Biochemist: The target is a polyketide cyclase/dehydrase/lipid transport protein from Saccharothrix coeruleofusca.

Its sequence is: MTTTTPTRLPLPLPLLIDQLAAHPDLTRTTACVVRTDPATAYRTVRERPAPRSRLWERPGWSVLGERPGAELVFGSILPSRSPARPRELEARDFVDFALPGHLKVACSLSVLPYGQCRALVTCEFRVTATDPRSWQRLRHGRGLISPLLGLLQRAILRSVRRDSARSRPR

The starting minibinder is: MDDEDEDDIIFELLFKLLEALLNFDGGSGAEEFDEILKKLRKNHPDFYSDEMKKVFKKFLKFIRKR

Backbone model:
Amino acid sequence: MTTTTPTRLPLPLPLLIDQLAAHPDLTRTTACVVRTDPATAYRTVRERPAPRSRLWERPGWSVLGERPGAELVFGSILPSRSPARPRELEARDFVDFALPGHLKVACSLSVLPYGQCRALVTCEFRVTATDPRSWQRLRHGRGLISPLLGLLQRAILRSVRRDSARSRPR
Amino acid sequence: MDDEDEDDIIFELLFKLLEALLNFDGGSGAEEFDEILKKLRKNHPDFYSDEMKKVFKKFLKFIRKR
């Protein structure tokens, strides 16, 4: 008996970070499995109760986009003190920003189901230079920048995993 | 000070180091680097590795003149 099964899942929706930072000069991705349902995992990402630096609440950082329950993207344009930088950074400002001498940094936290009562939480950083000099500096510093991004990702994901365990429904 | 407060401090120091590198301005990362090493060695040995030591040594060279 052969029924037509969906041999492919529907194409995944485009990730917001792919729309906001399509052509990064540097990227790093790390993921972990948390032992809770995806909705709880995402709520932990969005609503961390501990006094933890939420990246999007730091000066110079903003939420650039969100698919509730699935993906949160935040970012910044550095240097943060540049007079050419919009004071309030929205997605359109981030995407369209092209003035030389800057780096555009985007970070996503995304959540997918991962079997029964588990979620895959993925953290991705993307860095885009706005001109050749900034690109050269990014490339020259990549041996330092990429591992630091990894350490930050591990810290973020450890925090999400810890807080998700506390938030599990009874 | 509980473990969650120390994790937040370490995260803040790592993020400040990243911003210093990305701003091209440099910064006073050497003092924050020493604080990060103390916290990692004491409280988070899984973050403390030979790779991380090399990263932090390179960072200190990057932020120092001469």

Every structure and binding outcome here is predicted rather than measured.

The first step is F11Y+F59V. In the binder's first helix, F11 lies against target S53, L55, L152 and I156, while F59 in the third grazes target L144. What happens?

Structural biologist: Predicted binding is essentially unchanged, so the starting design remains our reference. Y11 keeps the hydrophobic partners but loses S53, and V59 still grazes L144. Retaining an aromatic ring probably preserves most of the fit.

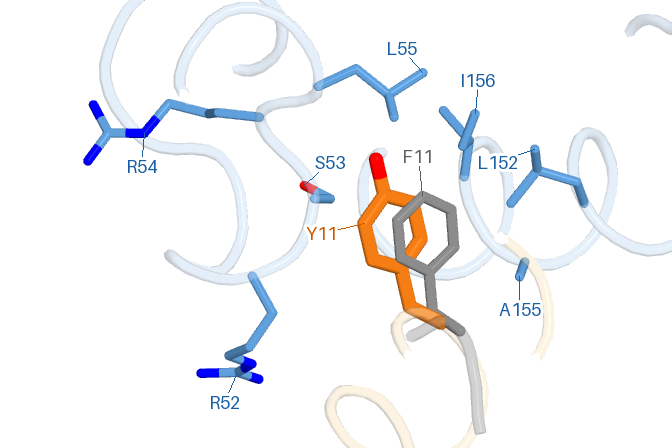
F11Y is shown with the old side chain gray, the new one orange and target residues, including L55, L152 and I156, blue. In every panel, a dashed line is a polar contact in that particular model; some don't hold up in repeat predictions, and the text doesn't count them.

Biochemist: What about V55F? This third-helix valine touches target L144 and P147.

Structural biologist: The modelled interaction gets stronger, and V55F joins the reference. F55 rests on target L144 and L148, while binder F11 gains target A50 and binder F62 gains target G141. The larger ring plausibly covers this greasy target helix more fully.

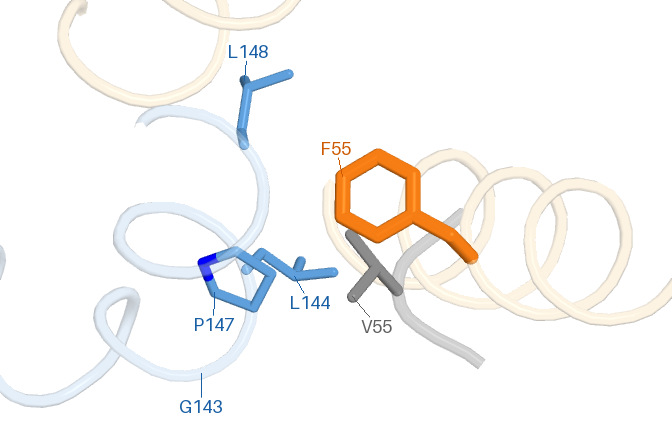
V55F appears beside target L144, P147 and L148.

Biochemist: Next is D8V+K58I. D8, in the first helix, touches target P51 and R52, with a salt bridge to R52 and a hydrogen bond to its backbone. K58, in the third, meets target L144.

Structural biologist: The predicted effect is negative, so the reference stands. Both new side chains keep the same neighbours, but V8 makes neither polar bond, and binder F62 leaves target G141. The lost bonds may matter, though neither replacement is tested alone.

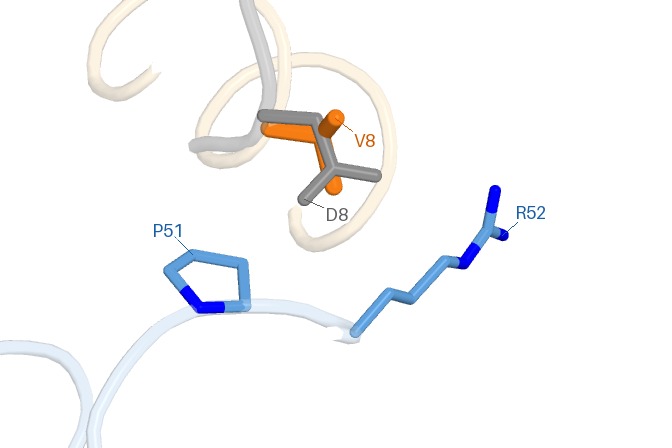
D8V is drawn with target P51 and R52.

Biochemist: And D8N+E19R? That changes the same aspartate, plus a first-helix glutamate that brushes target W61.

Structural biologist: Predicted binding stays about level, and neither is kept. N8 touches R52 without the polar bonds, while R19 hydrogen-bonds to the backbone of target A84. Binder D3 and E51 gain salt bridges to target R162 and R154, respectively, perhaps offsetting the losses.

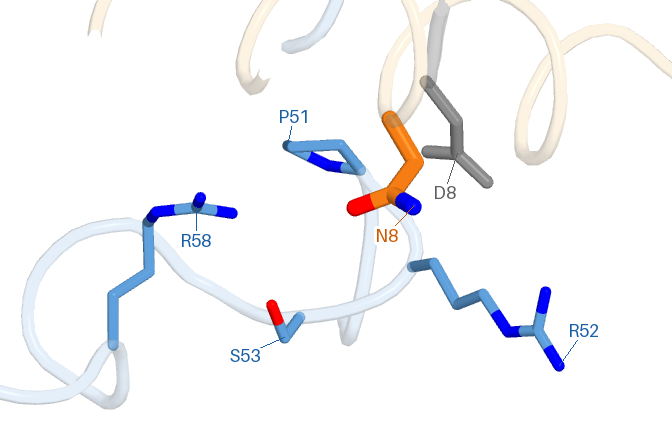
D8N sits near target P51, R52, S53 and R58.

Biochemist: F62M replaces a third-helix ring lying against target G141 and L144. How does it fare?

Structural biologist: It is predicted to weaken binding, so F62 stays. Methionine holds L144 but loses G141. Glycine leaves the target's backbone exposed, and a broad ring probably covers that spot better than a thin chain.

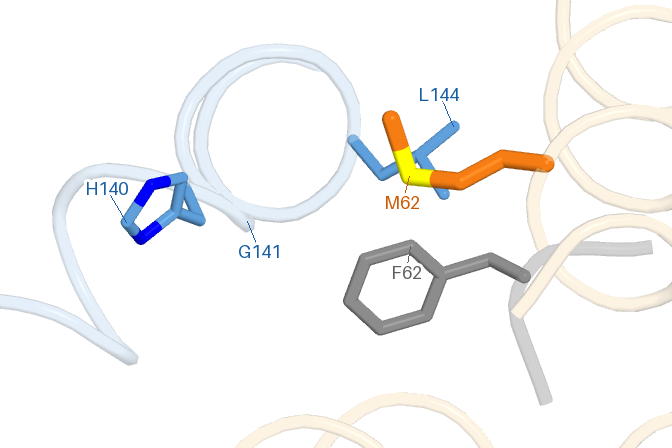
F62M is shown with target H140, G141 and L144.

Biochemist: Now take F15N+L21G, both in the first helix. F15 contacts target R58, W61 and L152, and L21 contacts target L144, I145 and L148.

Structural biologist: Predicted binding is far weaker, and both are discarded. The binder cannot be placed reliably, so there are no new contacts to read. Likely causes are the loss of hydrophobic surface and glycine's tendency to loosen a helix.

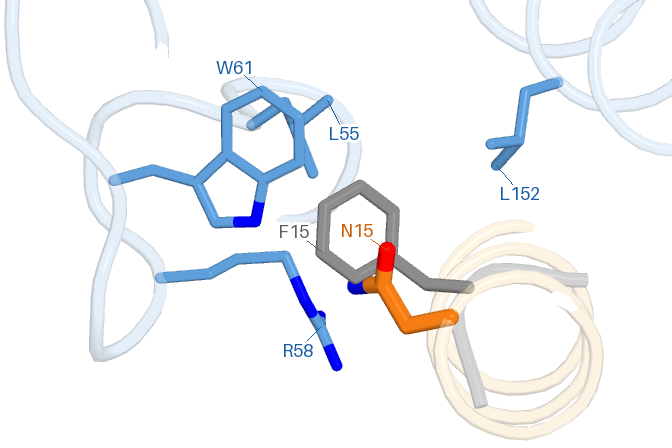
F15N appears with target L55, R58, W61 and L152.

Biochemist: What does D8E+L18N do? D8 pairs with target R52, and L18, further along the first helix, nestles against target L148 and L149.

Structural biologist: The predicted effect is strongly negative, leaving the reference in place. Again no trustworthy arrangement emerges. I suspect the polar amide at position 18, since the surrounding leucine side chains offer it no hydrogen bonds.

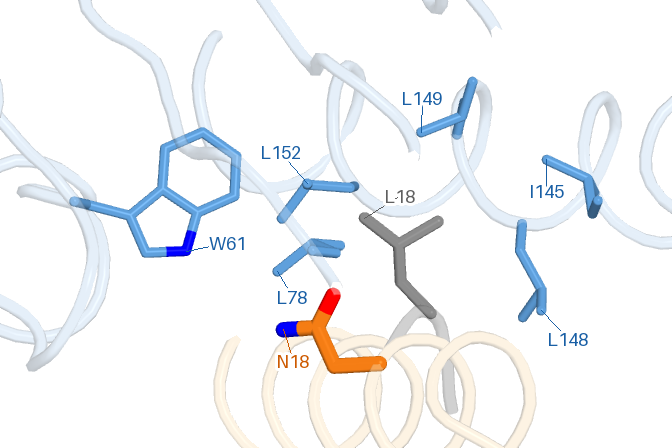
L18N is drawn among target residues including I145, L148 and L149.

Biochemist: And D8E+L18Q, starting from those same contacts?

Structural biologist: The modelled interaction gets much weaker here too, and the pair is dropped. The binder shifts: E8 only skims target R52 and S53, Q18 keeps just L148, and binder L22 and F24 lose target L103. Position 18 seems to need a nonpolar residue, but both steps include D8E, which may share the blame.

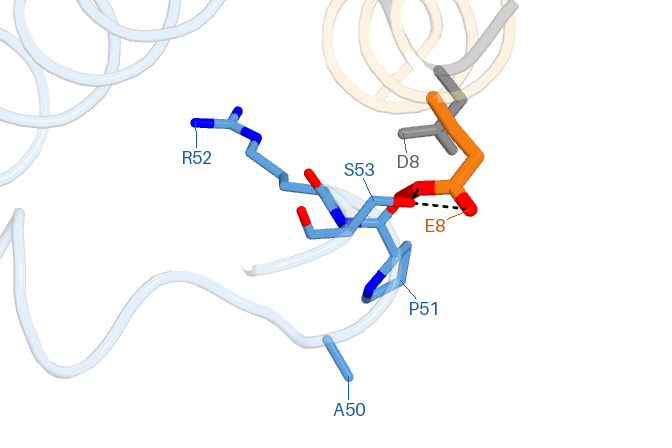
D8E is shown beside target A50, P51, R52 and S53.

Biochemist: Then comes E12D+F24K. First-helix E12 forms a salt bridge with target R58, and F24, in the following loop, touches target L103 and R137.

Structural biologist: Predicted binding is stronger, making this the reference. D12 keeps the bridge, and K24 keeps only R137. Binder L18 gains target L152, and binder F11 trades target A50 and P51 for S53, although binder D8 loses its salt bridge. These mixed changes don't clearly explain the gain.

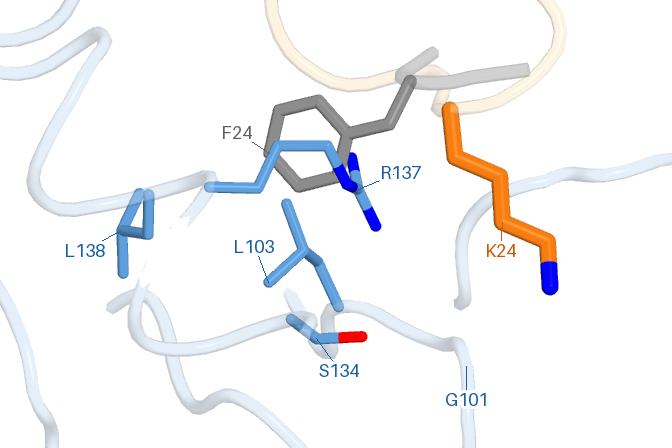
F24K appears with target residues including L103 and R137.

Biochemist: How about F15M+K24P? Binder F15 now lies against target L55, R58, W61 and L152, and K24 against target R137.

Structural biologist: The predicted effect is positive, and both carry forward. M15 touches only W61, and P24 stays by R137, so added contact at these positions isn't the explanation. Proline may steady the loop, or methionine may let the helix settle differently.

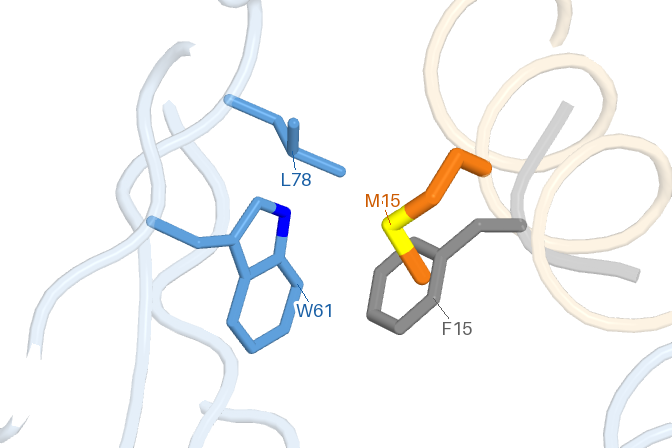
F15M is shown near target W61 and L78, with the old binder overlaid on the new pose.

Biochemist: P24R changes that loop proline beside target R137. What follows?

Structural biologist: The predicted effect is about neutral, so P24 remains. R24 also touches R137, and binder E19 gains a salt bridge to target R58. The position seems tolerant, which argues against proline's rigidity being essential.

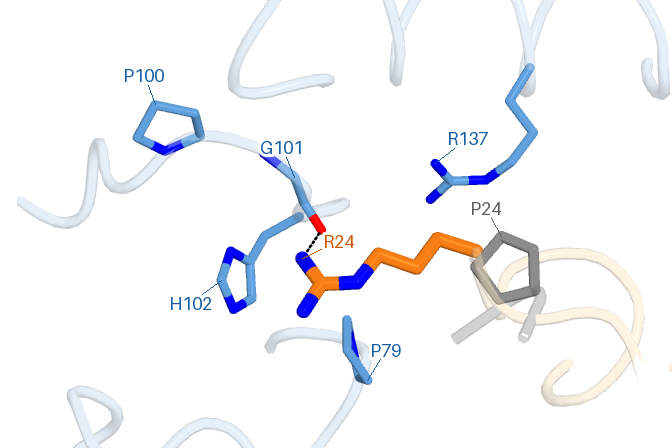
P24R is overlaid in the new pose near target P79, H102 and R137.

Biochemist: Consider L18F+F56M. Binder L18 now lightly touches target L78 and I145, while third-helix F56 has no lasting target contact.

Structural biologist: The pair is predicted to weaken binding greatly and is not kept. F18 presses against target L78, V105 and I145, so the contacts alone don't explain the loss. The ring may be too bulky there, or F56M may disturb the binder's own core.

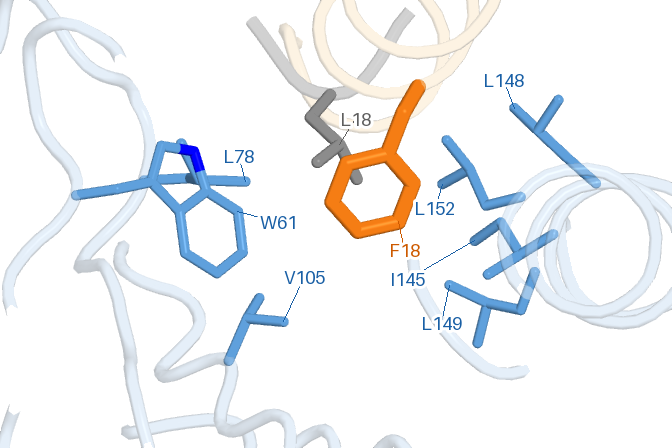
L18F is overlaid in the new pose among target residues including L78, V105 and I145.

Biochemist: What of F11M+L21A? In the reference's first helix, F11 meets target L55 and L152, and L21 meets target I145.

Structural biologist: Predicted binding is weaker, so the reference holds. M11 touches target S53, L55 and I156 but leaves L152, and A21 hardly reaches I145. Either the missing ring or the shortened side chain could loosen the hydrophobic fit.

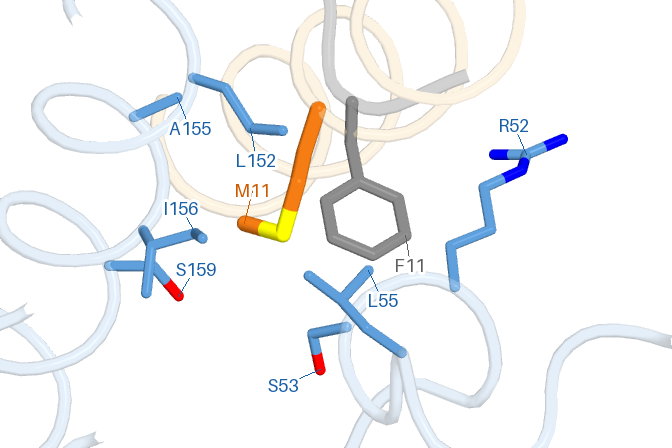
F11M is overlaid in the new pose beside target S53, L55, L152 and I156.

Biochemist: Next is D5E+D12V. D5, in the binder's opening loop, has no regular partner, and D12 now just brushes target R58.

Structural biologist: The modelled interaction gets weaker, and neither survives. E5 grazes target R52, and V12 makes no consistent contact. The binder shifts, with its L14, M52 and F55 losing target L148, L151 and P147, respectively, despite new salt bridges elsewhere. An acid near R58 may help orient the helix.

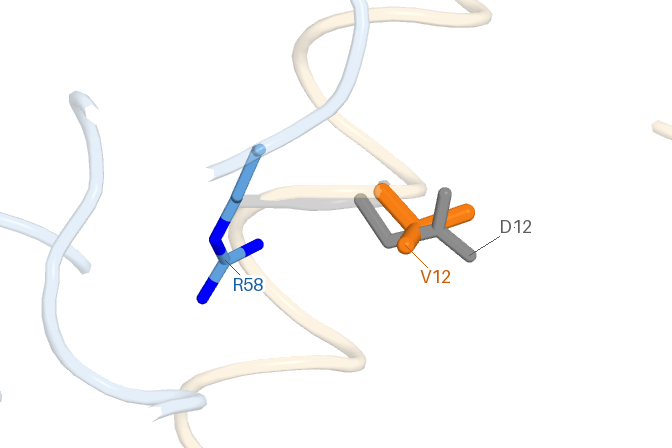
D12V is drawn with target R58.

Biochemist: G27K alters a binder loop glycine that has no persistent target contact. Does it matter?

Structural biologist: Predicted binding is much weaker, so glycine stays. K27 finds no stable partner either, and binder D8 regains its bridge to target R52, so the contacts offer no explanation. Perhaps the loop needs a backbone shape that glycine adopts most easily.

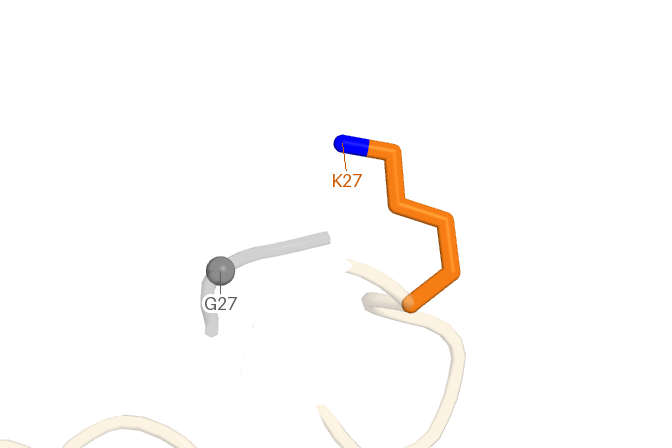
G27K is overlaid in the new pose, with no target residue close enough to draw.

Biochemist: And E6L+D12E? E6, at the start of the first helix, has no settled target contact, and D12 skims target R58.

Structural biologist: They are predicted to strengthen binding, and both enter the reference. L6 reaches target A155, while E12, the original residue restored, still only skims R58. The added hydrophobic contact is the likelier cause, though this step doesn't isolate it.

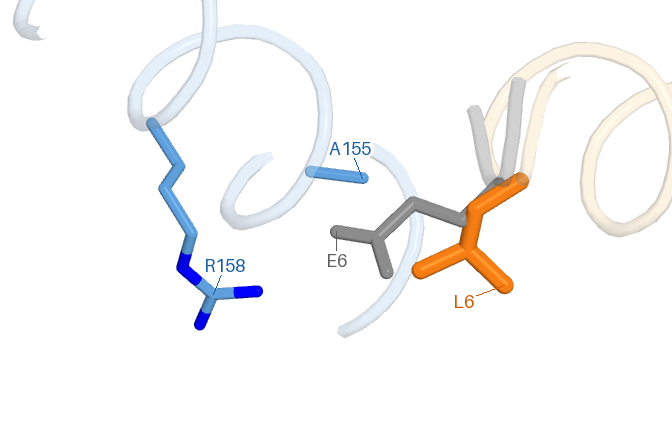
E6L appears beside target A155 and R158.

Biochemist: What happens with K16E+L17V? In the first helix, K16 makes no sustained target contact, and L17 lies on target L144 and I145.

Structural biologist: The predicted effect is sharply negative, and both are dropped. V17 keeps L144 but trades I145 for target L148, and binder E19 loses target L78. Valine is shorter and less suited to helices, but the charge reversal could also unsettle this already acidic helix.

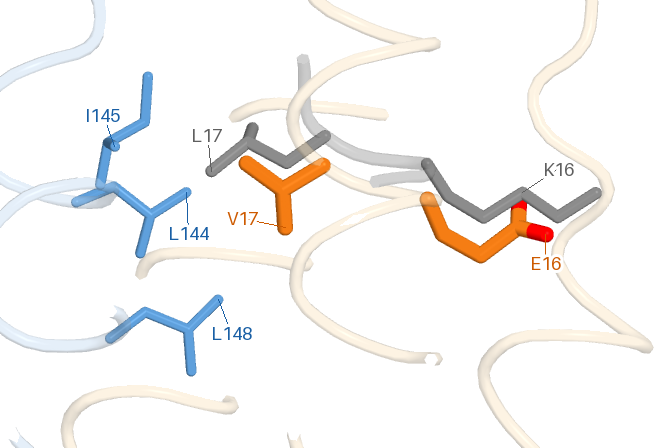
L17V and K16E are shown with target L144, I145 and L148.

Biochemist: And K16E+F55V? The same lysine changes, along with the binder ring covering target L144, P147 and L148.

Structural biologist: The modelled interaction gets far weaker, so the reference is unchanged. V55 retains only L144, binder F62 loses that leucine, and binder E19 again loses target L78. This fits the earlier benefit of V55F, although K16E appears in both of these large losses and may contribute.

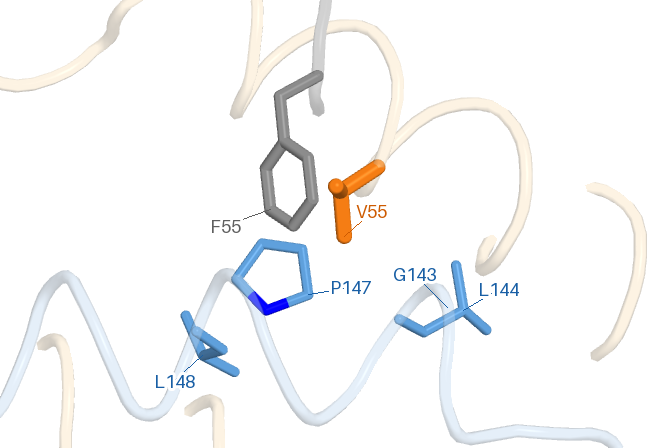
F55V is drawn beside target L144, P147 and L148.

Biochemist: Which design comes out best overall?

Structural biologist: The one carrying E6L+F15M+F24P+V55F relative to the start. Its predicted binding is far stronger, and its interface is modelled with confidence.

Its sequence is: MDDEDLDDIIFELLMKLLEALLNPDGGSGAEEFDEILKKLRKNHPDFYSDEMKKFFKKFLKFIRKR

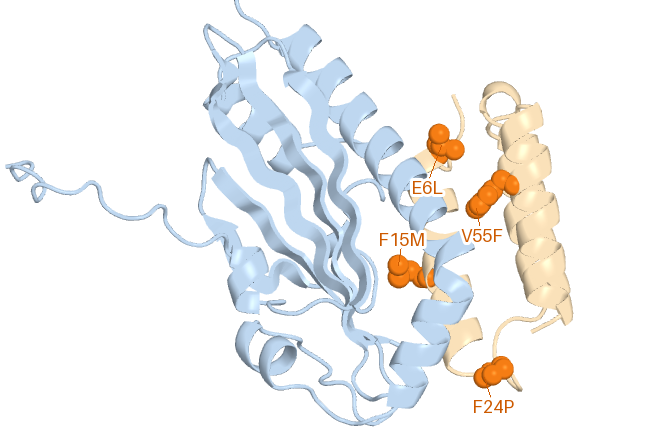
The whole final complex shows the target in pale blue, the binder in pale orange and the side chains changed from the start as orange spheres.

Biochemist: So what does this target want from a binder?

Structural biologist: The predictions favor a broad hydrophobic face built from two helices. On the binder's first helix, L6, I10, L14, L17 and L21 follow the target helix from G141 to A155. An aromatic residue suits position 11, among target L55, W61 and L152, and methionine serves at 15, against W61. Binder L18 and L22 meet target L78 and L103. On the third helix, phenylalanines at 55 and 62 are favored around target L144, each supported by a single replacement.

Polar contacts border that face: in the final model, binder D8 pairs with target R58, and binder E19 hydrogen-bonds to target S80. Either acid appears acceptable at binder position 12, and proline or arginine at 24.

The predictions favor keeping binder G27, even without a target contact. They also caution against polar or bulkier residues at 18, very small ones at 21, asparagine at 15 and an acid at 16, although those warnings all come from paired replacements.